# Reading a Helical Face: Antibody Mutations against a YkuS Family Protein

A tryptophan sits near the end of this target's chain, on a helix that also offers glutamates, glutamines and leucines. Such a wide aromatic surface is attractive to a binder, but its neighbours are charged or polar, so greasy side chains alone may not suffice. The target is a YkuS family protein from Bacillota, and the binder is an antibody Fv, with a heavy chain (VH) and a light chain (VL).

Target sequence: MERKIAVEDGLAPVKEFLRNKGYQVVGMQSGQQVDGAVVSGMDNNMMDIQNVVIDAPVVNARGKTPQDILQELESKWLH

Starting design: VH: DVQLQESGPSLVKPSQTLSLTCSVTGDSVTRRQWSWIRKFPGNRLEYMGYVSPIGRTYYNPSLKSRISITRDTSKNQYYLDLNSVTTEDTATYYCANDGLEYWGQGTLVTVSA VL: DIVLTQSPATLSVTPGNSVSLSCRASQSVDMFVHWYQQKSHESPRLLIKAASTRMSGIPSRFSGSGSGTDFTLSINSVETEDFGMYFCQQALSTPETFGGGTKLEIK

Predicted complex (target, then binder):
């Protein structure tokens, strides 16, 4: 039962990394329930953030490697 | 302040299981991904796999049928088991954190009859 | 698997001179290449994270650059303590892979 992560479309390297680690990756506008979300922090469009499931952790990718992002998501899932 | 130390046998016979322990101080074995890496003679490094904070494991496909990484939260340790070893598994084995910023000192394991 | 090709295999330099070490990936890894130094009988030491981010405590004479497939570690004014092996690693695609290393030795 793998967790599902919404990733902003402009973050292709993060999508690839997370898929390779065995997570399900969906777009920000999929309408699906997700266990977390990754956003660029460089987009002023708040509508993408609002399409993410409430109560799911959101990680800002700015200045972070894909491994940093995954570590932050995993930490938030356990706390 | 994070310190890692490998321990285990230095000599293993072919077909046996190579078992190593990484002891972690200065951080919790449950808070990070914890990795195993090995260095073969001739300076070739191989990323072997990790265990994640949520208990997921990732294994290098070249090892997937032979490798197991586990942890013991009460001892703050994590482990490598590599089954059915051959002389080609002779290497220095390192434990490391998720960003590979902190490494153990390495332990040479020789596989020989 | 992504293959990282490091060149040259051996680089001989007189202390005080500057050098550049190359790491080329078989496909794009964006900026997610790390550089490590390993001296004899020591564990690898992370120098540069994500192509260009120097780790705390690493001398400013070390710098990294590149993205996509072509990455460089530069060492300005090499010091005697810098001699040893240097490895690049890609950390984007699974499995994470390492280059074959460049040996930096005294000329």
């Amino acid at each position: 039962m793998e967790r599902k992560i919404a990733v902003e479309d402009g973050l292709a390297p993060v999508k690839e990394f997370l898929r390779n680690k065995g997570y399900q990756v969906v777009g920000m506008q999929s309408g699906q329930q997700v266990d977390g979300a990754v956003v660029s922090g460089m987009d002023n469009n708040m509508m993408d953030i609002q399409n993410v499931v409430i109560d799911a952790p959101v990680v800002n990718a700015r200045g972070k490697t894909p491994q940093d992002i995954l570590q932050e998501l995993e930490s938030k899932w356990l706390h | 302040d994070v310190q890692l130390q490998e321990s285990g046998p230095s000599l293993v016979k072919p077909s046996q299981t190579l078992s190593l322990t990484c002891s972690v101080t200065g951080d919790s074995v449950t808070r990070r991904q914890w990795s195993w890496i090995r260095k073969f003679p001739g300076n070739r490094l191989e990323y072997m796999g990790y265990v994640s904070p949520i208990g997921r494991t990732y294994y290098n496909p070249s090892l997937k049928s032979r490798i197991s990484i586990t942890r013991d939260t009460s001892k703050n340790q994590y482990y490598l088991d590599l089954n059915s070893v051959t002389t080609e598994d002779t290497a220095t084995y390192y434990c490391a954190n998720d960003g590979l910023e902190y490494w153990g000192q390495g332990t040479l394991v020789t596989v020989s009859a | 698997d992504i293959v990282l090709t490091q060149s040259p295999a051996t680089l001989s330099v007189t202390p005080g001179n500057s050098v550049s070490l190359s790491c080329r990936a078989s496909q794009s890894v964006d900026m997610f290449v790390h550089w490590y130094q390993q001296k004899s009988h020591e564990s690898p030491r992370l120098l540069i994270k994500a192509a260009s981010t120097r780790m705390s405590g690493i001398p400013s004479r070390f710098s990294g650059s590149g993205s996509g497939t072509d990455f460089t570690l530069s060492i300005n004014s090499v010091e005697t303590e810098d001699f040893g092996m240097y490895f690049c690693q890609q950390a984007l695609s699974t499995p994470e892979t390492f280059g074959g290393g460049t040996k930096l030795e005294i000329k």

Every structure and outcome below is computed by a model, and none has been confirmed by experiment. Residues are numbered sequentially along each chain.

In the starting model, VH Ile54 lies against the target's Trp77 and Leu78. VH Arg56 pairs with the target's Glu2, while VL Glu96 pairs with its Lys21. VL Phe32 covers the target's Pro13, Thr65 and Pro66. Each mutant below is made from the current lead, the best design so far.

## VH Asp98 to Phe

Problem: VH Asp98, in CDR-H3, rests against the target's Gln71. What happens when a large aromatic ring replaces this small, charged side chain?

Solution: Predicted affinity is higher, and the mutant becomes the current lead. Phe98 now reaches the target's Phe17, Gln67 and Leu70. A likely reason is that a nonpolar ring suits Phe17 and Leu70 better than a negative charge does.

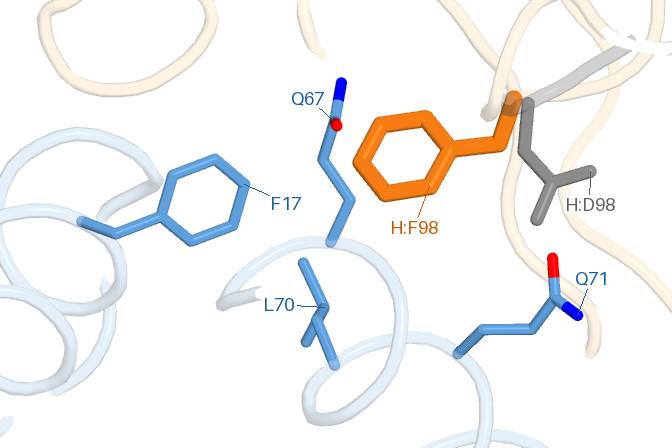
VH Asp98 to Phe, with the old side chain in gray, the new one in orange and the target's Phe17, Gln67, Leu70 and Gln71 in blue. Here and below, any dashes link polar atoms that lie close in one sampled model; the text goes by what most predictions agree on, which may be fewer bonds.

## VH Phe98 to Trp

Problem: If an aromatic ring can sit at VH position 98, can a bigger one? This mutation swaps Phe98 for Trp.

Solution: Computed binding goes down, so Phe98 stays. It touches the target's Phe17, Gln67 and Leu70, whereas the model cannot place Trp98 reliably. Trp's extra bulk may be hard to fit here, though the contacts cannot confirm that.

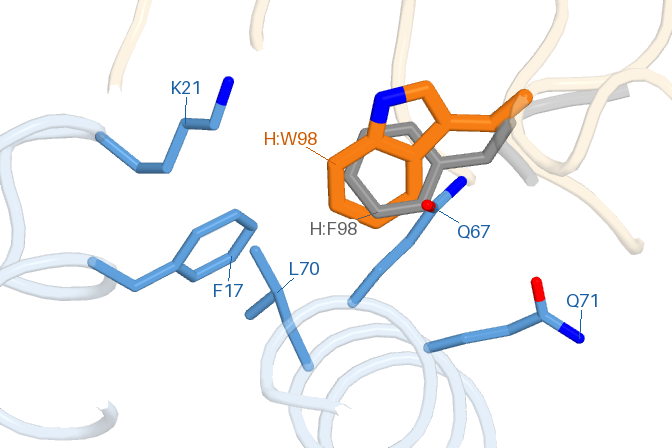
VH Phe98 to Trp beside the target's Phe17, Lys21, Gln67, Leu70 and Gln71.

## VH Tyr58 to Leu, VL Ser93 to Glu, VL Glu96 to Asp

Problem: Three mutations arrive together. VH Tyr58 (CDR-H2) becomes Leu, VL Ser93 (CDR-L3) becomes Glu, and VL Glu96 (CDR-L3) becomes the shorter Asp. Can the region around the target's Lys21 absorb them?

Solution: Predicted affinity is much lower, and the current lead is unchanged. In that lead, Tyr58 lies on the target's Lys21, Glu96 forms a salt bridge with it, and Ser93 only grazes Glu16 and Asn20. The new side chains have no dependable positions. Asp96 keeps the charge but is shorter, which may weaken its reach to Lys21; the three effects cannot be separated.

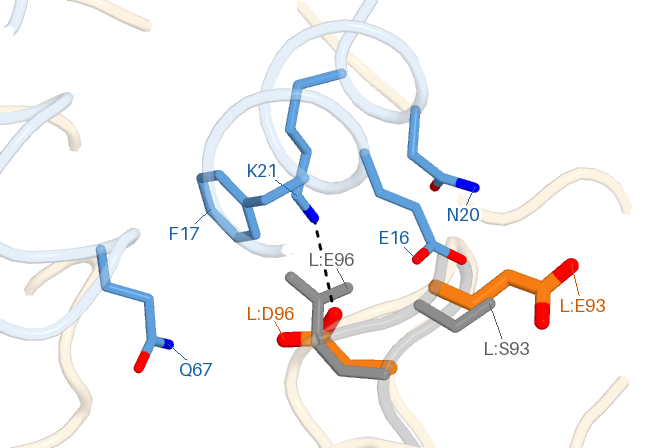
VL Glu96 to Asp and VL Ser93 to Glu near the target's Glu16, Phe17, Asn20, Lys21 and Gln67.

## VH Thr30 to Ile, VL Asp30 to Gly

Problem: Both chains change at position 30. VH Thr30 (CDR-H1) becomes the greasier Ile, and VL Asp30 (CDR-L1) loses its side chain as Gly. Does the edge of the interface notice?

Solution: This mutant is predicted to bind less well, and it is set aside. VH Thr30 has only a marginal touch on the target's Leu78, while VL Asp30 rests on Pro13. Gly30 has no side chain to cover Pro13, which may contribute, but the uncertain model does not settle which mutation matters.

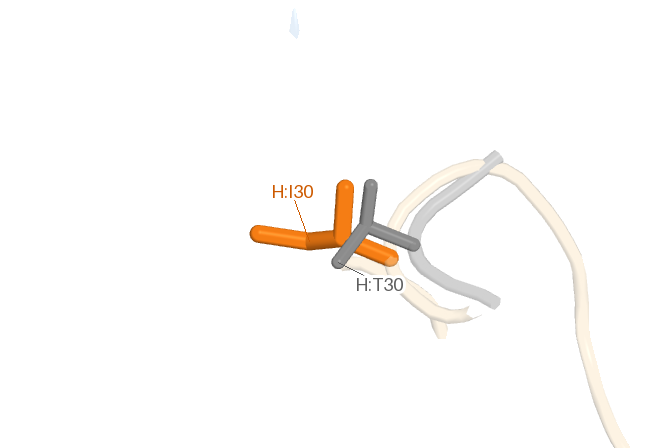
VH Thr30 to Ile, with no target residue close enough to be drawn.

## VH Tyr50 to Gly, VL Glu96 to Met

Problem: The target's Lys21 meets VH Tyr50 (CDR-H2) and VL Glu96 from two sides. What if Tyr50 becomes Gly and Glu96 becomes Met?

Solution: Computed binding falls sharply, and the current lead stands. Tyr50 gives Lys21 an aromatic surface, and Glu96 gives it an opposite charge. Gly lacks the ring and Met lacks the charge, a plausible reason for the joint loss, although the mutant's own contacts are unclear.

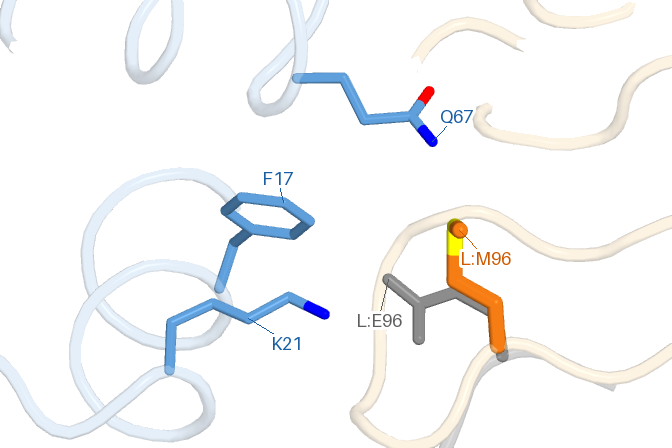
VL Glu96 to Met, laid onto the earlier design's pose, near the target's Phe17, Lys21 and Gln67.

## VH Thr30 to Ser, VH Gln33 to Met

Problem: Two CDR-H1 mutations are combined. Thr30 becomes the slightly smaller Ser, and Gln33, which hydrogen-bonds to the target's Glu74, becomes nonpolar Met. Is giving up that bond affordable?

Solution: Predicted affinity rises, and this mutant is the new current lead. Met33 touches the target's Leu70, Gln71 and Glu74, and its backbone hydrogen-bonds to Gln71. Ser30 still only brushes Leu78. Nearby, VH Ser52 gains a hydrogen bond to Glu74. Met's nonpolar side chain probably suits Leu70, but the gain belongs to the pair.

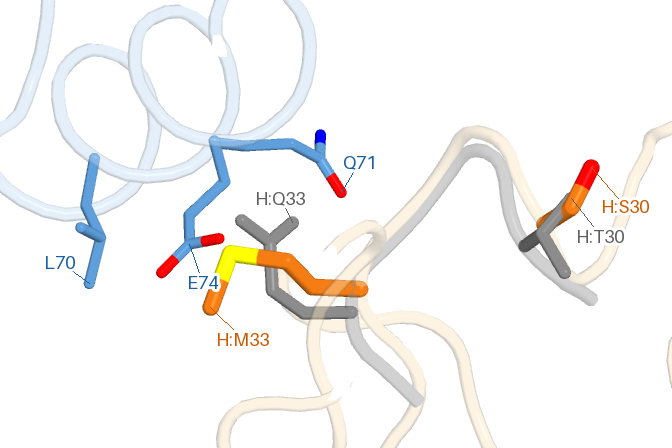
VH Gln33 to Met and VH Thr30 to Ser near the target's Leu70, Gln71 and Glu74.

## VH Pro53 to Ile

Problem: VH Pro53, in CDR-H2, lies against the target's Glu74 and Leu78. Would a longer, branched nonpolar side chain do more?

Solution: Yes, computed binding goes up, and Ile53 joins the current lead. It keeps both neighbours, adds the target's Ser75, and makes a backbone hydrogen bond to Glu74. Backbone bonds from VH Arg31 and Met33 disappear, so the improvement is a trade. Ile's nonpolar surface likely suits Leu78.

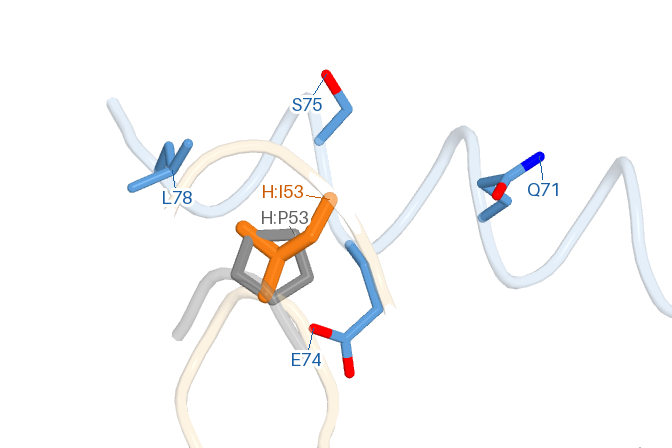
VH Pro53 to Ile beside the target's Gln71, Glu74, Ser75 and Leu78.

## VH Phe98 to Arg, VL Phe32 to Tyr

Problem: Two aromatic positions are tested. VH Phe98 becomes positively charged Arg, and VL Phe32 (CDR-L1) becomes Tyr, which adds only a hydroxyl. Does either chain tolerate the added polarity?

Solution: Predicted affinity drops a long way, and neither mutation is kept. Phe98 contacts the target's Gln67, and Phe32 covers Pro13, Thr65 and Pro66. The model gives no trustworthy replacement contacts. Charged Arg is a poor stand-in for a nonpolar ring, a possible cause, while Tyr32's share is unknown.

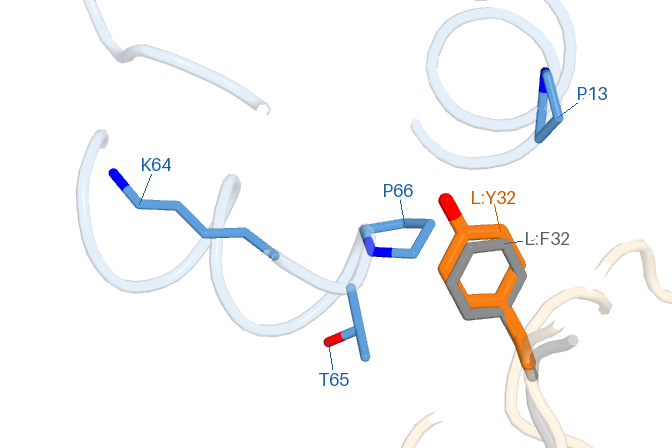
VL Phe32 to Tyr near the target's Pro13, Lys64, Thr65 and Pro66.

## VH Arg32 to Gly, VH Gly99 to Leu

Problem: Neither VH Arg32 (CDR-H1) nor VH Gly99 (CDR-H3) holds the target steadily in the current lead. What if the first is trimmed to Gly and the second grows into Leu?

Solution: The mutant moves ahead in predicted affinity and becomes the current lead. Leu99 reaches the target's Gln67 and Gln71, while Gly32 remains without a lasting contact. VL Thr94 also gains a hydrogen bond to Lys21, though VL His34 loses one to Gln67. Leu99's added surface may help, but the two mutations are not tested apart.

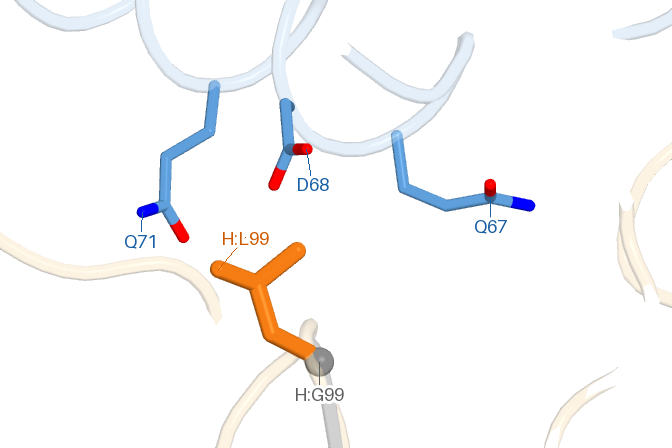
VH Gly99 to Leu beside the target's Gln67, Asp68 and Gln71.

## VH Phe98 to Ser, VL Glu96 to Gln

Problem: Can hydrogen-bonding groups replace a ring and a charge? VH Phe98 becomes Ser, and VL Glu96 becomes Gln.

Solution: Computed binding is far lower, so the current lead holds. Ser98 hydrogen-bonds to the target's Gln67 but loses Leu70. Gln96 merely skims Lys21, where Glu96 forms a salt bridge. The combined loss of nonpolar contact and charge pairing plausibly outweighs the new bond.

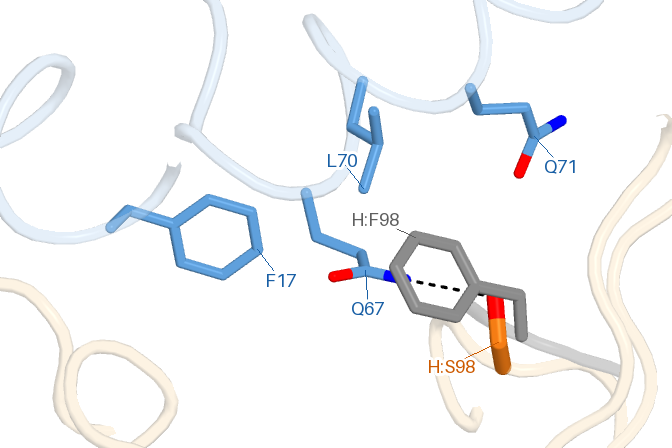
VH Phe98 to Ser near the target's Phe17, Gln67, Leu70 and Gln71.

## VH Arg56 to Lys, VH Tyr58 to Val, VH Leu99 to His

Problem: Arg56 becomes Lys, keeping its charge, and Tyr58 becomes smaller Val, both in CDR-H2. In CDR-H3, Leu99 becomes His. Does this mix of mild and bolder changes pay off?

Solution: It does by prediction: affinity is higher, and all three mutations enter the current lead. Lys56 forms a salt bridge with the target's Glu2, bonds to the backbone of Lys21 and touches Tyr23. Val58 has only a faint contact with Lys21. His99 keeps Gln67 and Gln71 and adds hydrogen bonds to Asp68 and Gln71. His's polar ring seems well matched to these polar neighbours, but credit is shared.

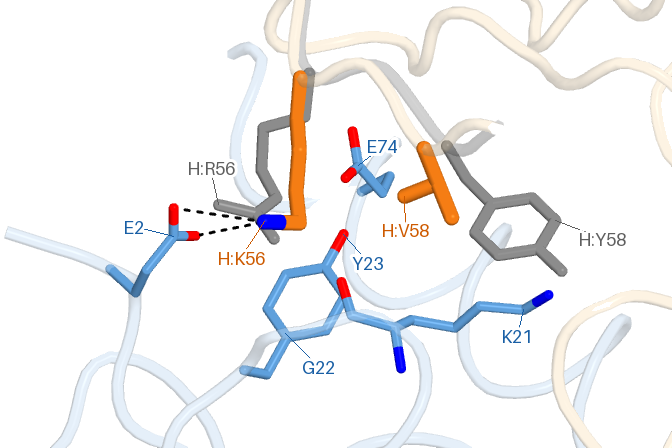
VH Arg56 to Lys and VH Tyr58 to Val near the target's Glu2, Lys21, Gly22, Tyr23 and Glu74.

## VH Ser52 to Pro, VH Phe98 to Asn, VL Leu92 to Ser

Problem: VH Ser52 (CDR-H2) becomes Pro, VH Phe98 becomes Asn, and VL Leu92 (CDR-L3) becomes Ser. How much do these three contacts matter together?

Solution: A great deal, by prediction: binding is much weaker, and the current lead remains. There, Ser52 hydrogen-bonds to the target's Glu74, Phe98 meets Gln67 and Leu70, and Leu92 touches Pro13 and Glu16. The mutant's contacts are too uncertain to read. Replacing two nonpolar side chains with polar ones may hurt, but no single culprit emerges.

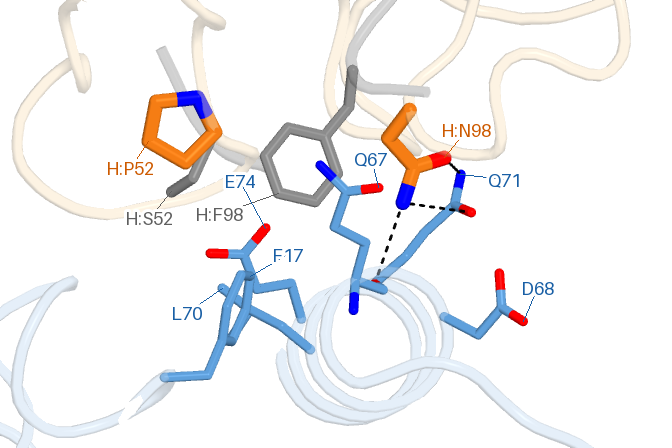
VH Phe98 to Asn and VH Ser52 to Pro near the target's Phe17, Gln67, Asp68, Leu70, Gln71 and Glu74.

## VH Arg31 to Tyr, VL His34 to Lys, VL Ala91 to Gly

Problem: VH Arg31 (CDR-H1) becomes Tyr, VL His34 (CDR-L1) becomes Lys, and VL Ala91 (CDR-L3) becomes Gly. Do these changes shift the balance?

Solution: Predicted affinity is essentially level, and the current lead is retained. Tyr31 gains a firmer contact with the target's Leu78, and Lys34 preserves the hydrogen bond to Gln67. Gly91 stays only loosely near Phe17. The preserved bond may help explain the tie, though small gains and losses could also cancel.

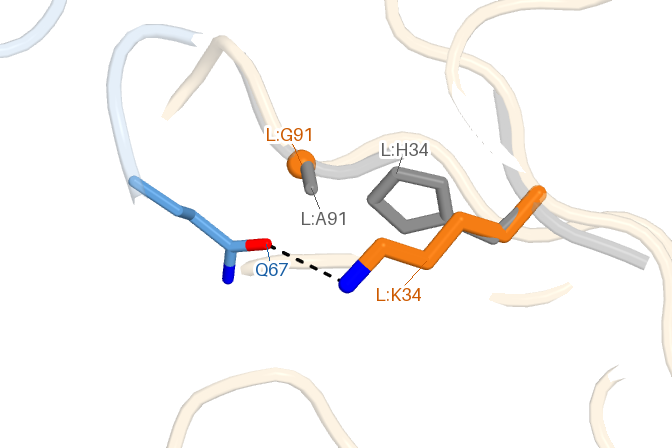
VL His34 to Lys and VL Ala91 to Gly near the target's Gln67.

## VH Ser52 to Asp

Problem: VH Ser52 hydrogen-bonds to the target's Glu74. Could Asp, also polar but negatively charged, do the same job?

Solution: Computed binding goes down, and Ser52 is kept. Asp52 sits close to Glu74, a like charge, and the hydrogen bond is gone. Neighbouring VH Ile54 also loses its contacts with Glu74 and Trp77. Repulsion between the two acids is the likely reason.

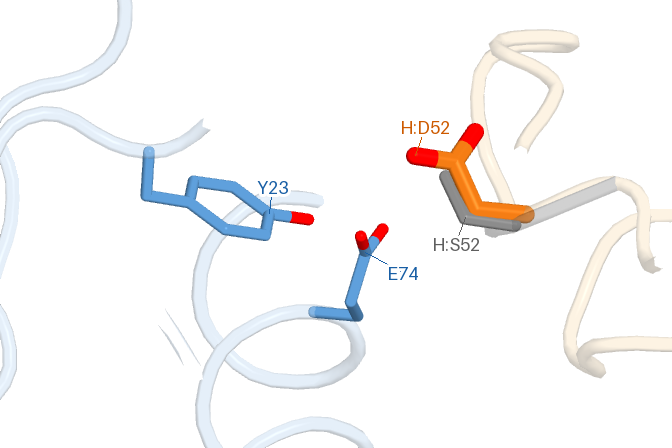
VH Ser52 to Asp near the target's Tyr23 and Glu74.

## VH Tyr50 to Asp, VH Phe98 to Asp

Problem: Two aromatic residues become acids. Can VH Asp50 exploit the target's positive Lys21 while Asp98 replaces the CDR-H3 ring?

Solution: Predicted affinity is far lower, and the current lead is untouched. Asp50 does form a salt bridge with Lys21, and Asp98 hydrogen-bonds to Gln67, but the contact with Leu70 is lost. The new polar bonds apparently do not repay the lost aromatic surface.

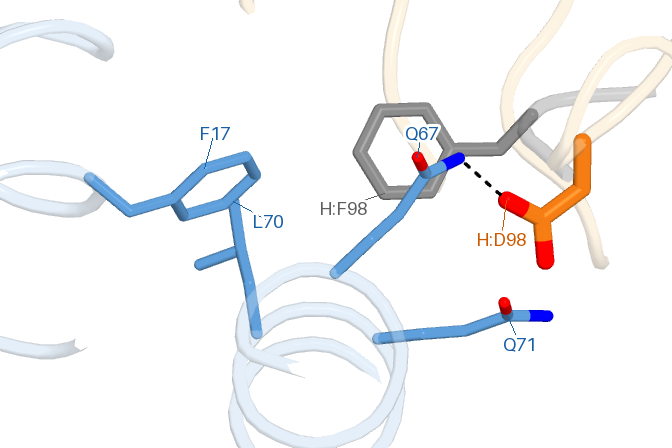
VH Phe98 to Asp beside the target's Phe17, Gln67, Leu70 and Gln71.

## VH Arg31 to Gln, VH Phe98 to Pro, VL Lys49 to Asn

Problem: VH Arg31 becomes Gln, VH Phe98 becomes Pro, and VL Lys49, in the framework, becomes Asn. Is a smaller nonpolar residue enough at 98, and is Lys49's charge dispensable?

Solution: Computed binding drops heavily, and none of the three is adopted. Pro98 keeps the target's Gln67 but not Leu70. Asn49 loses the salt bridge to Asp68 and only grazes Thr65, while Gln31 stays peripheral. Lost ring surface and lost charge are both plausible causes.

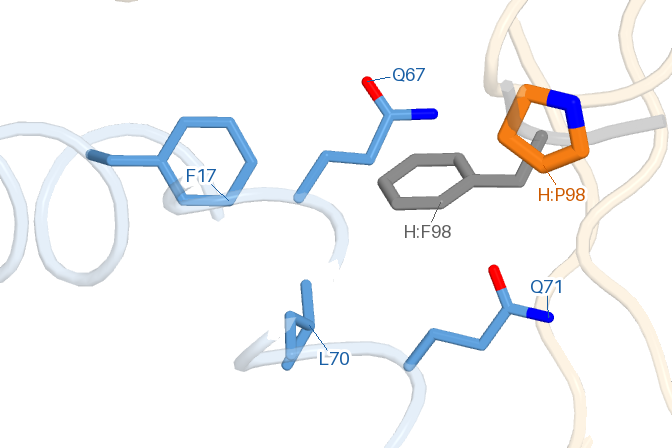
VH Phe98 to Pro near the target's Phe17, Gln67, Leu70 and Gln71.

## VH Ser52 to Ile, VH Ile54 to Val

Problem: In CDR-H2, Ser52 becomes nonpolar Ile, and Ile54 becomes the slightly smaller Val. Does more grease at one position offset less at the other?

Solution: Not by prediction: affinity is much lower, and the current lead persists. Ser52 bonds to the target's Glu74, while Ile54 touches Arg3, Glu74 and Trp77. The model offers no clear view of the replacements. Ile52 cannot make Ser's side-chain hydrogen bond, a possible cause, but Val54 may contribute too.

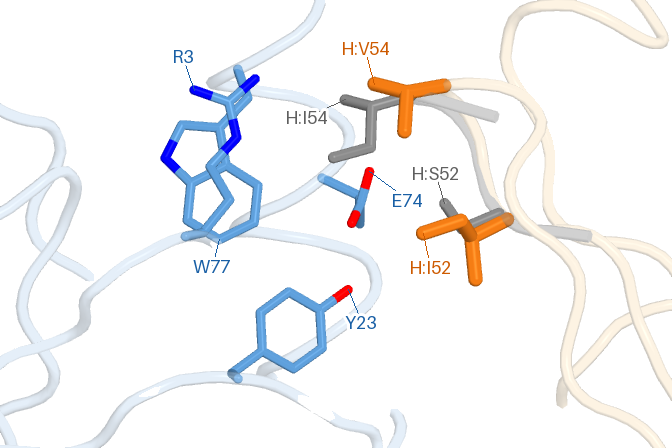
VH Ile54 to Val and VH Ser52 to Ile near the target's Arg3, Tyr23, Glu74 and Trp77.

## VH Met33 to Gln, VH Lys56 to Ser, VH Val58 to Tyr

Problem: Met33 and Val58 return to their starting identities, Gln and Tyr, while Lys56 becomes short, uncharged Ser. Can the older contacts compensate?

Solution: Predicted binding is far weaker, and the current lead stays in place. Gln33 recovers a hydrogen bond to the target's Glu74 but loses Leu70. Tyr58 regains Lys21, yet Ser56 has no stable contact where Lys56 paired with Glu2. The missing charge is a reasonable suspect, with Gln33 possibly adding to the loss.

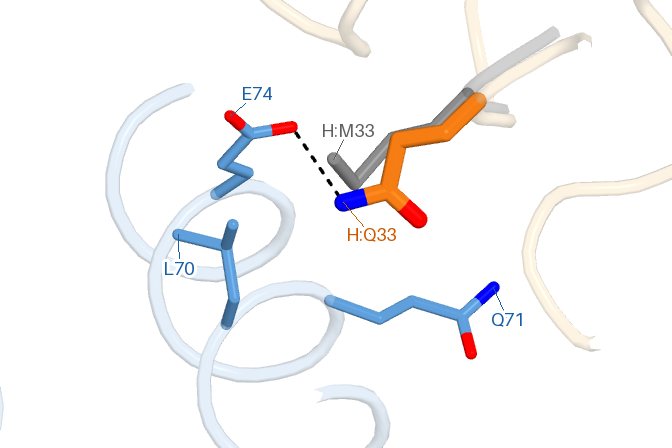
VH Met33 to Gln near the target's Leu70, Gln71 and Glu74.

## The best design

The best design is the lead formed with Lys56, Val58 and His99 in VH. Its predicted affinity is far higher than the starting design's.

Final design: VH: DVQLQESGPSLVKPSQTLSLTCSVTGDSVSRGMWSWIRKFPGNRLEYMGYVSIIGKTVYNPSLKSRISITRDTSKNQYYLDLNSVTTEDTATYYCANFHLEYWGQGTLVTVSA VL: DIVLTQSPATLSVTPGNSVSLSCRASQSVDMFVHWYQQKSHESPRLLIKAASTRMSGIPSRFSGSGSGTDFTLSINSVETEDFGMYFCQQALSTPETFGGGTKLEIK

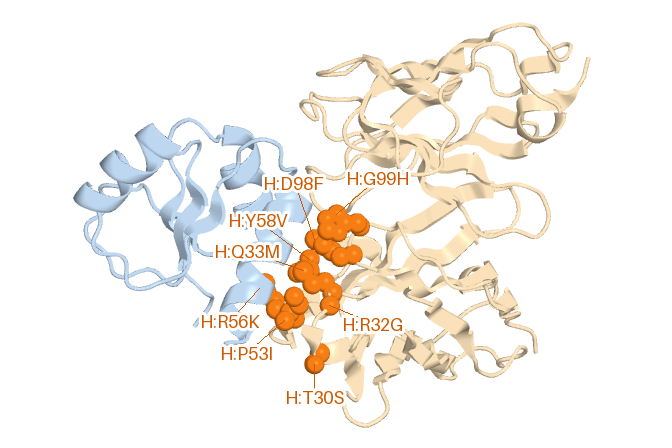
The whole complex, with the target in pale blue, the binder in pale orange and the side chains that differ from the start as orange spheres.

## What this target wants from a binder

The predictions favor Phe at VH 98, facing the target's Gln67 and Leu70. Asp and Trp are each worse in direct comparison, and Arg, Ser, Asn and Pro all appear in much weaker combinations. Ile at VH 53 is also supported on its own, against Glu74 and Leu78.

Around the target's Glu74, they favor a small, neutral hydrogen-bonding residue at VH 52; avoid an acid there. Nonpolar Met33 and Ile54 complete this patch, with less certainty because their mutations came in groups.

For the target's Lys21, the predictions favor aromatic Tyr at VH 50 and full-length, negatively charged Glu at VL 96. A positive residue at VH 56 suits Glu2, and VL Lys49 suits Asp68. His at VH 99 fits the polar Gln67, Asp68 and Gln71. On the VL side, Phe32 and Leu92 offer nonpolar cover for Pro13. The evidence for all of these comes from combined mutations, so they are sensible defaults rather than proven requirements.

Above all, the predictions caution against trading nonpolar surface for a lone polar bond, and against placing like charges together.